Student: Which surface does this minibinder cover? The target is a CopC domain-containing protein from Hyphomicrobium sp. GJ21.

Target: MSKIRTLMFLGAVNLAGLSSAAVAHPKLIGTMPEANAVVTTGPSEIRLIFSERLEPSFSGAELKTQAGQKVDAGKAASDAKDTKQLVIPLPSPLPAGTYNVDWHAVAADSHPVKGSFSFTVKP

Starting binder: QFFFFFDGSSGFNRELFESIVRLLRRNFGNVEERKEKARELVEFLFDWPVEKYGVDEDEFIEELLEALA

Computed backbone of the complex, before any changes:
């Protein structure tokens, strides 16, 4: 009775054309400030460090205070010496507080990636 | 030729449009694959609320797909 069900479950769901696209996804390997860092001076820029080259025109970040207020940030640019780094300038010094950074990036091979992290500026 | 506006100005964001075309042509040789990736990329980019001024996402995609054909 169950023999027919067993045959139907044996590898019959292998779909041709399923890609292993997960192999070459860009990864965030570091940030400055580091995730969950407590810094004594508000940074003048945020750096995102990736495993692959990025397209800065398709990449960026949004900063918000812990209360959810949007903080002005500049446009992302590639670091002049390392195109695996995105630099987001901050036009004004950050006051003391905790900030959430929501970022998005597109690698040079077109793969998109997004994520978030937080850091704190001490009084 | 100007088609659509993207970055909150009344002007067409030609640099973004052309950058997307260049990226997809560089990475994908098959036209149908480029069109598929174009939709995915535009949907990803238009999900960020601060950059969605003056441009209908569907209209931007349609113009982009025509350029990639």
């Amino acid at each position: 009775m169950s023999k027919i069900r067993t045959l139907m479950f044996l590898g019959a769901v292998n779909l041709a054309g399923l890609s292993s696209a997960a192999v070459a996804h860009p990864k965030l390997i570091g940030t400055m400030p580091e995730a969950n860092a407590v810094v004594t001076t508000g940074p003048s820029e945020i750096r995102l460090i990736f495993s692959e080259r990025l397209e800065p025109s398709f990449s960026g970040a949004e900063l918000k205070t812990q209360a959810g207020q949007k903080v002005d940030a500049g446009k992302a640019a590639s670091d002049a010496k390392d195109t695996k780094q995105l630099v987001i300038p901050l036009p004004s010094p950050l006051p003391a507080g905790t900030y959430n950074v929501d970022w998005h990036a597109v690698a040079a091979d077109s793969h998109p990636v997004k994520g978030s992290f937080s850091f704190t500026v001490k009084p | 030729q100007f088609f659509f506006f993207f970055d909150g100005s009344s002007g067409f964001n030609r640099e973004l449009f052309e950058s997307i075309v260049r990226l997809l042509r560089r990475n994908f040789g098959n036209v149908e694959e480029r069109k598929e990736k174009a939709r995915e990329l535009v949907e990803f980019l238009f999900d960020w609320p601060v950059e969605k001024y003056g441009v209908d996402e569907d209209e931007f995609i349609e113009e982009l797909l025509e350029a990639l054909a």

Tutor: It covers a strand face including target H104, V106, P112 and K114, with neighboring loops bearing F58 and A108. Every structure and binding effect here is computed, not measured.

Student: The first trial is D47E, where helix 2 has no steady target contact. What does it do to predicted affinity?

Tutor: Raises it. E47 forms a salt bridge with target K114, probably because the extra methylene lets its carboxylate reach. D47E is carried forward.

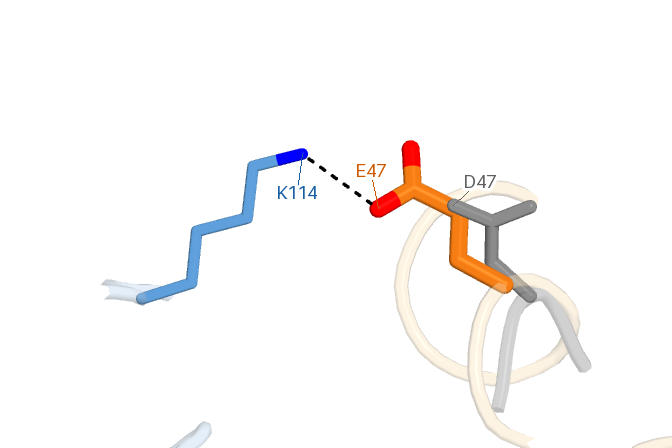
D47E beside target K114, with the old side chain gray, the new one orange and target residues blue. Throughout, dashed lines are the polar contacts of just the one model drawn; the text follows the consensus of the predictions, so the two can differ.

Student: Binder S19 and I20, in helix 1, both rest against target F58. Would S19D+I20L help or hurt the modelled interaction?

Tutor: Help, and both stay. Each still meets F58, and D19 adds a hydrogen bond to target S57. Binder L41 gains target P112 and binder K52 bonds to the target's S59 backbone, while binder L16 leaves F58. Polar pairing or a better fit could be responsible; the substitutions aren't separated.

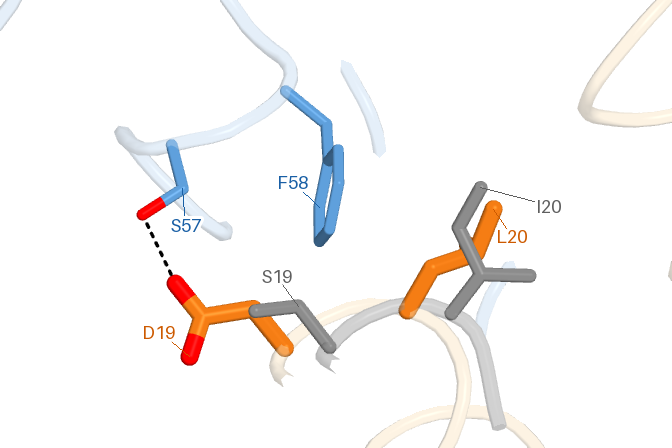
S19D+I20L with target S57 and F58.

Student: Binder loop residue W48 lies across target D102, W103, H104 and K114. Is W48N predicted to bind better, worse or the same as the running best?

Tutor: About the same, so W48 remains. N48 touches H104 and hydrogen-bonds to it through its own backbone. The E47 salt bridge goes, while small contacts appear elsewhere. The large ring seems dispensable.

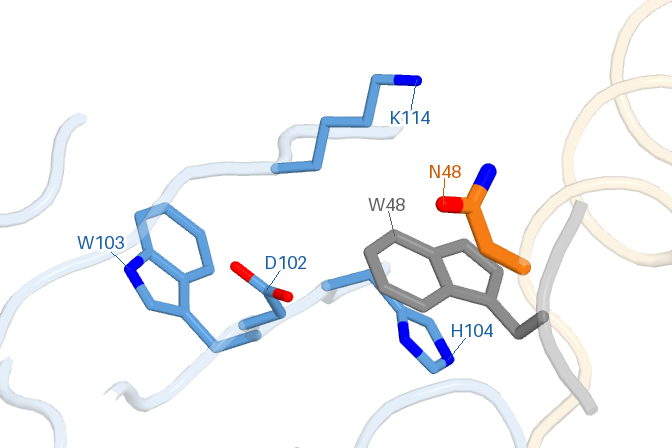
W48N with target D102, W103, H104 and K114.

Student: Binder F44, in helix 2, contacts target H104, V106, P112, V113 and K114. Assume F44L is introduced. Is binding predicted to drop?

Tutor: Yes, steeply, and the binder has no reliable placement. Leucine is hydrophobic too, but probably cannot cover this patch as a broad, flat ring does. F44 stays.

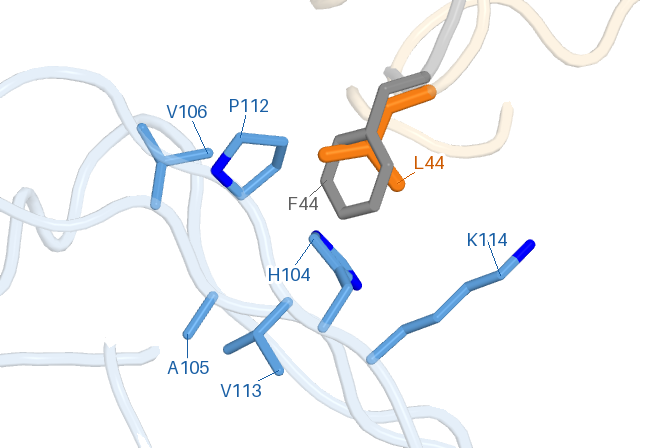
F44L with target H104, A105, V106, P112, V113 and K114.

Student: Its neighbor L45 packs against target F58. What does L45M do to computed affinity?

Tutor: Lowers it greatly, so it is discarded. M45 still touches F58, though binder W48 loses target K114 and binder K52 loses its bond to target S59. Those changes hardly explain so large a fall; perhaps branched leucine seats the helix better than flexible methionine.

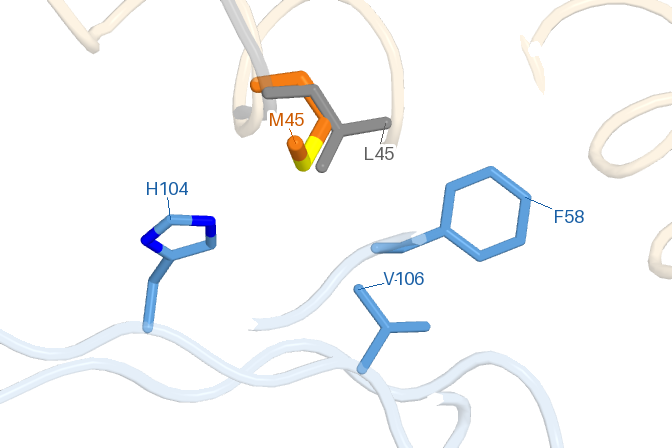
L45M with target F58, H104 and V106.

Student: Binder L20 sits against target F58, which binder loop residue Y53 only grazes. Would L20Q+Y53M help or hurt predicted binding?

Tutor: Hurt badly, leaving no trustworthy pose, and neither is kept. A polar amide may suit the surroundings of F58 poorly, or losing tyrosine may unsettle the loop.

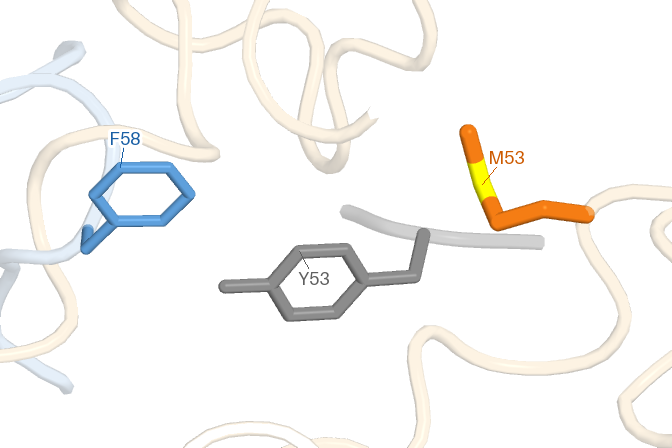
L20Q+Y53M laid onto the earlier design's pose, showing Y53M near target F58.

Student: In helix 1, L23 touches target E55, F58 and S110. In the binder's loop, P49 brushes target E62, and K52 bonds to the target backbone at S57 and S59. How does L23A+P49Q+K52R compare with the running best?

Tutor: It is predicted to bind worse and is set aside. A23 reaches only F58, and neither Q49 nor R52 holds a steady contact. Lost packing and lost backbone bonds could both contribute, despite a new hydrogen bond from binder N27 to target S110.

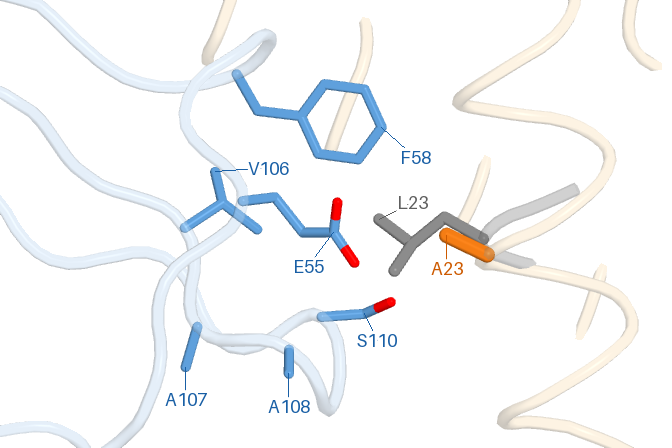
L23A with target E55, F58, V106, A107, A108 and S110.

Student: Binder N27, in helix 1, bonds to the target's A108 backbone and touches D109; loop residue V50 has no steady partner. With N27R+V50G, is binding expected to drop?

Tutor: Yes, so the running best stands. R27 keeps D109 but loses the backbone bond, G50 makes no lasting contact, and binder K52 lets go of target S59. The missing hydrogen bonds or a looser loop might account for it.

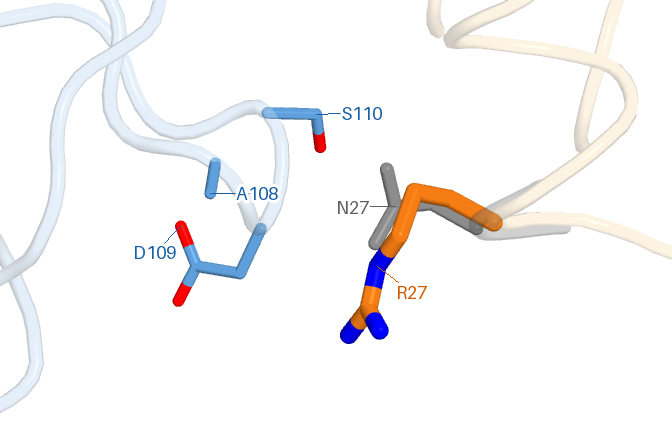
N27R with target A108, D109 and S110.

Student: Binder F44 covers the strand patch and E47 pairs with target K114, while binder P49 and E51 skim target E62 and K70. What does F44S+E47Q+P49A+E51I do to modelled affinity?

Tutor: Lowers it sharply, with no dependable pose, and the set is dropped. Losing the ring is the likeliest cause, given F44L, but the charge that paired with K114 goes too.

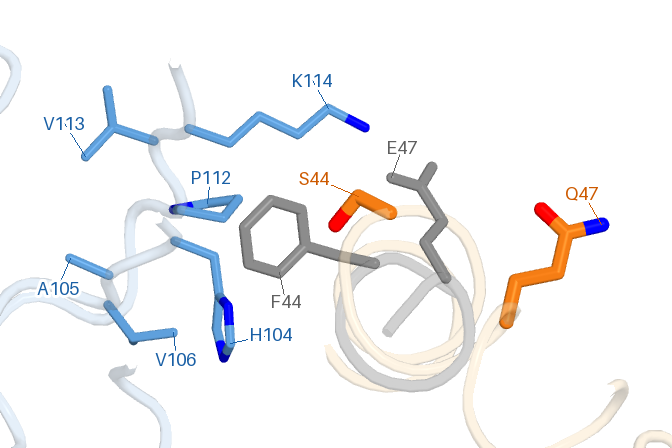
F44S and E47Q with target H104, A105, V106, P112, V113 and K114.

Student: Binder F12 and V50 lack steady contacts, L23 meets target E55, F58 and S110, and W48 spans target D102 to H104, plus K114. Would F12A+L23F+W48A+V50G help or hurt in the prediction?

Tutor: Help, and all are carried forward. F23 keeps leucine's partners and adds target A108. A48 touches only H104, G50's backbone bonds to target E62, and A12 has no partner. Binder E40 and F44 gain target P112 and A105 respectively, while binder R26 and N27 lose their bonds to A108. A larger ring and a trimmer loop may fit the surface better, though no single substitution can take the credit.

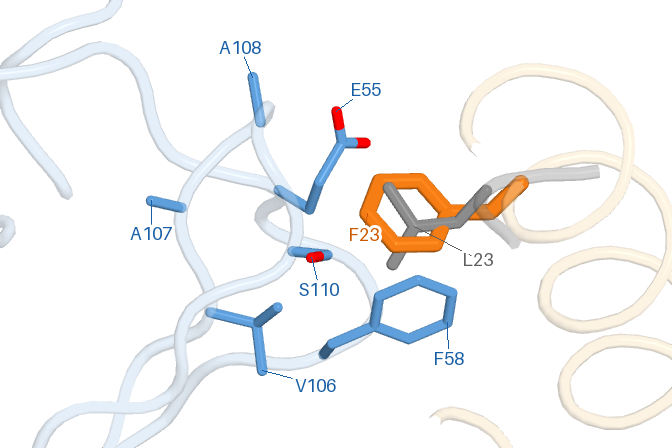
L23F with target E55, F58, V106, A107, A108 and S110.

Student: Binder N27 now only grazes target A108 and D109. Is N27R alone better, worse or the same for predicted binding?

Tutor: About the same, so it isn't adopted. R27 bonds to the A108 backbone and lies against D109. At this edge, new contacts may merely repay the cost of ordering a long side chain.

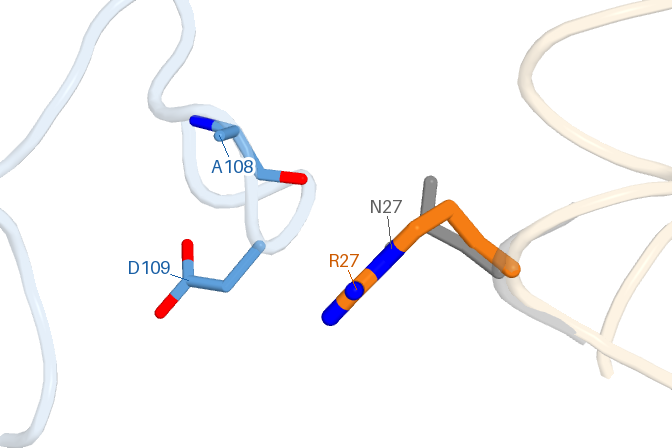
N27R with target A108 and D109.

Student: Binder L41 contacts target V106 and P112, next to F44 on the strand patch. Binder G50 bonds to target E62, and binder E51 touches target H104. Assume L41F+F44M+G50R+E51Q. Is binding predicted to drop?

Tutor: Yes, heavily, with no credible placement, and none is kept. Again the F44 ring is missing, although crowding at 41 or the loop changes could contribute.

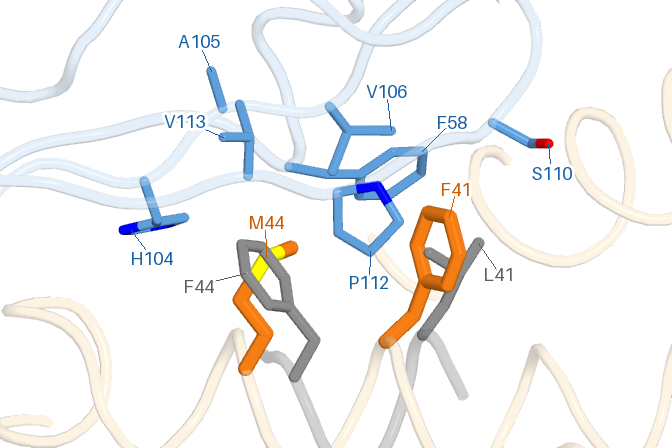
F44M and L41F with target F58, H104, A105, V106, S110, P112 and V113.

Student: Binder D19 touches target F58, while binder F4, E18 and D58 have no steady target contact. What does F4A+E18D+D19N+D58E do to computed affinity?

Tutor: Nothing meaningful, so the running best is unchanged. N19 still touches F58, the others stay out of contact, and binder F23 picks up target V106. A negative charge at 19 appears unnecessary.

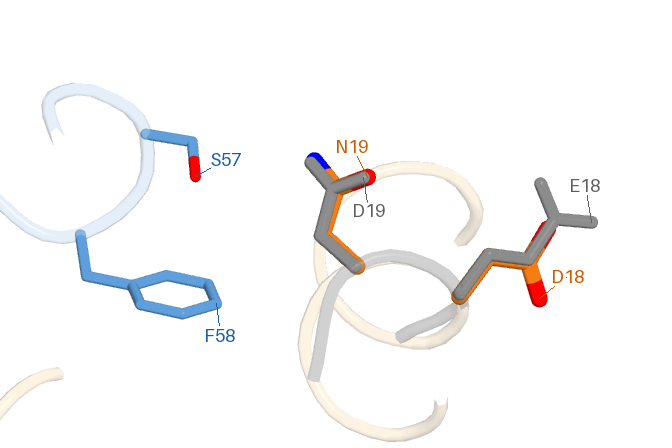
D19N and E18D with target S57 and F58.

Student: Binder F3 and A69, near the chain ends, and N13, in helix 1, make no steady target contact. Would F3H+N13E+A69Q help or hurt modelled binding?

Tutor: Help, and they are retained. None of the new residues engages the target, and binder F44 loses target A105, so the contacts don't explain the gain. An effect on the binder's own fold is possible.

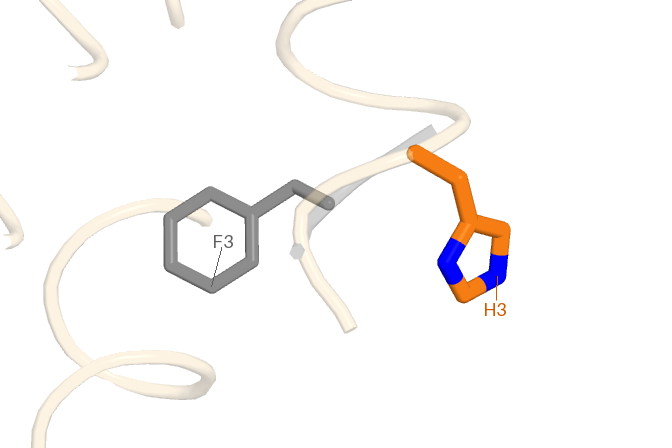
F3H, with the old binder laid onto the new pose and no target residue close enough to draw.

Student: Binder D19, L20 and F23 all meet target F58, F23 also reaches E55, A108 and S110, and A48 touches target H104. How does D19S+L20I+F23L+A48W, restoring the starting residues there, compare with the running best?

Tutor: Predicted binding is far worse, so it is rejected. The restored residues keep those partners and W48 adds target D102, but the pose shifts. Binder R26 and N27 regain bonds to target A108, while binder F28 and K37 lose target S110 and binder E40 loses target P112. These positions may jointly determine how the helices sit.

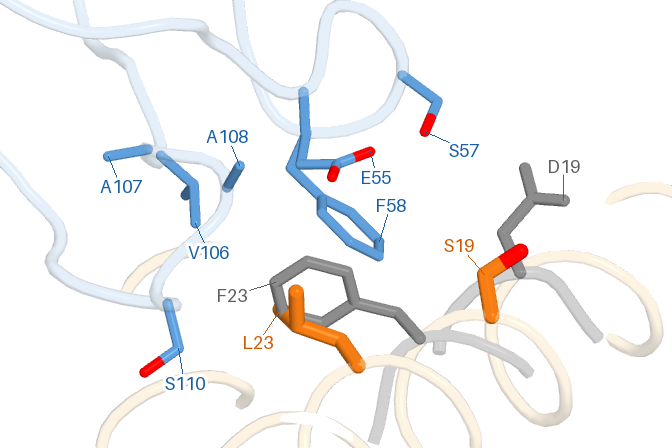
F23L and D19S with target E55, S57, F58, V106, A107, A108 and S110.

Student: Binder N27 still only brushes target A108 and D109. If N27R is introduced into this running best, is binding expected to drop?

Tutor: No, it is predicted to stay about level, and N27 remains. R27 bonds to the A108 backbone but comes near the positive charge of target R53, which may offset any benefit.

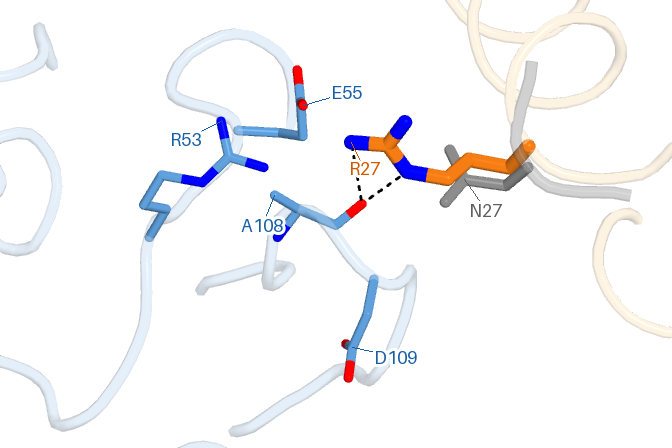
N27R with target R53, E55, A108 and D109.

Student: Which design is best overall?

Tutor: The one combining D47E, S19D+I20L, F12A+L23F+W48A+V50G and F3H+N13E+A69Q. It is predicted to bind far better than the start, with a confidently modelled interface.

Final binder: QFHFFFDGSSGAERELFEDLVRFLRRNFGNVEERKEKARELVEFLFEAPGEKYGVDEDEFIEELLEALQ

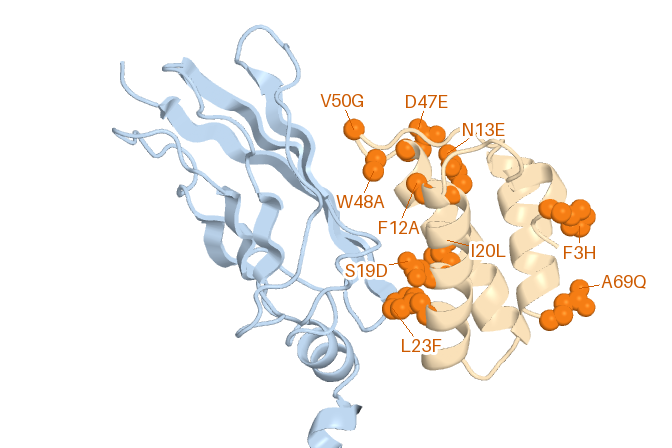
The final complex, with the target pale blue, the binder pale orange and side chains that differ from the start as orange spheres.

Student: So what does this target want from a binder?

Tutor: The predictions favor nonpolar cover for two areas. On the strands, binder F44 spreads over target H104, V106 and P112 through K114, with L41 alongside. Around target F58 gather binder L16, L20, F23 and L45, with F23 extending to target A108 and S110.

The edges are more polar. Binder R26 pairs with target E55, and position 19 accepts aspartate or asparagine. Glutamate at 47 is favored over aspartate, though its bridge to target K114 is not a steady feature of the final model. Position 48 can be small, and arginine at 27 brings no clear gain.

The predictions argue most directly against replacing F44, since every variant lacking it fares far worse, and against methionine at 45. With less certainty, because they come in combinations, they also disfavor glutamine at 20, alanine at 23, and restoring the starting residues at 19, 20, 23 and 48 together.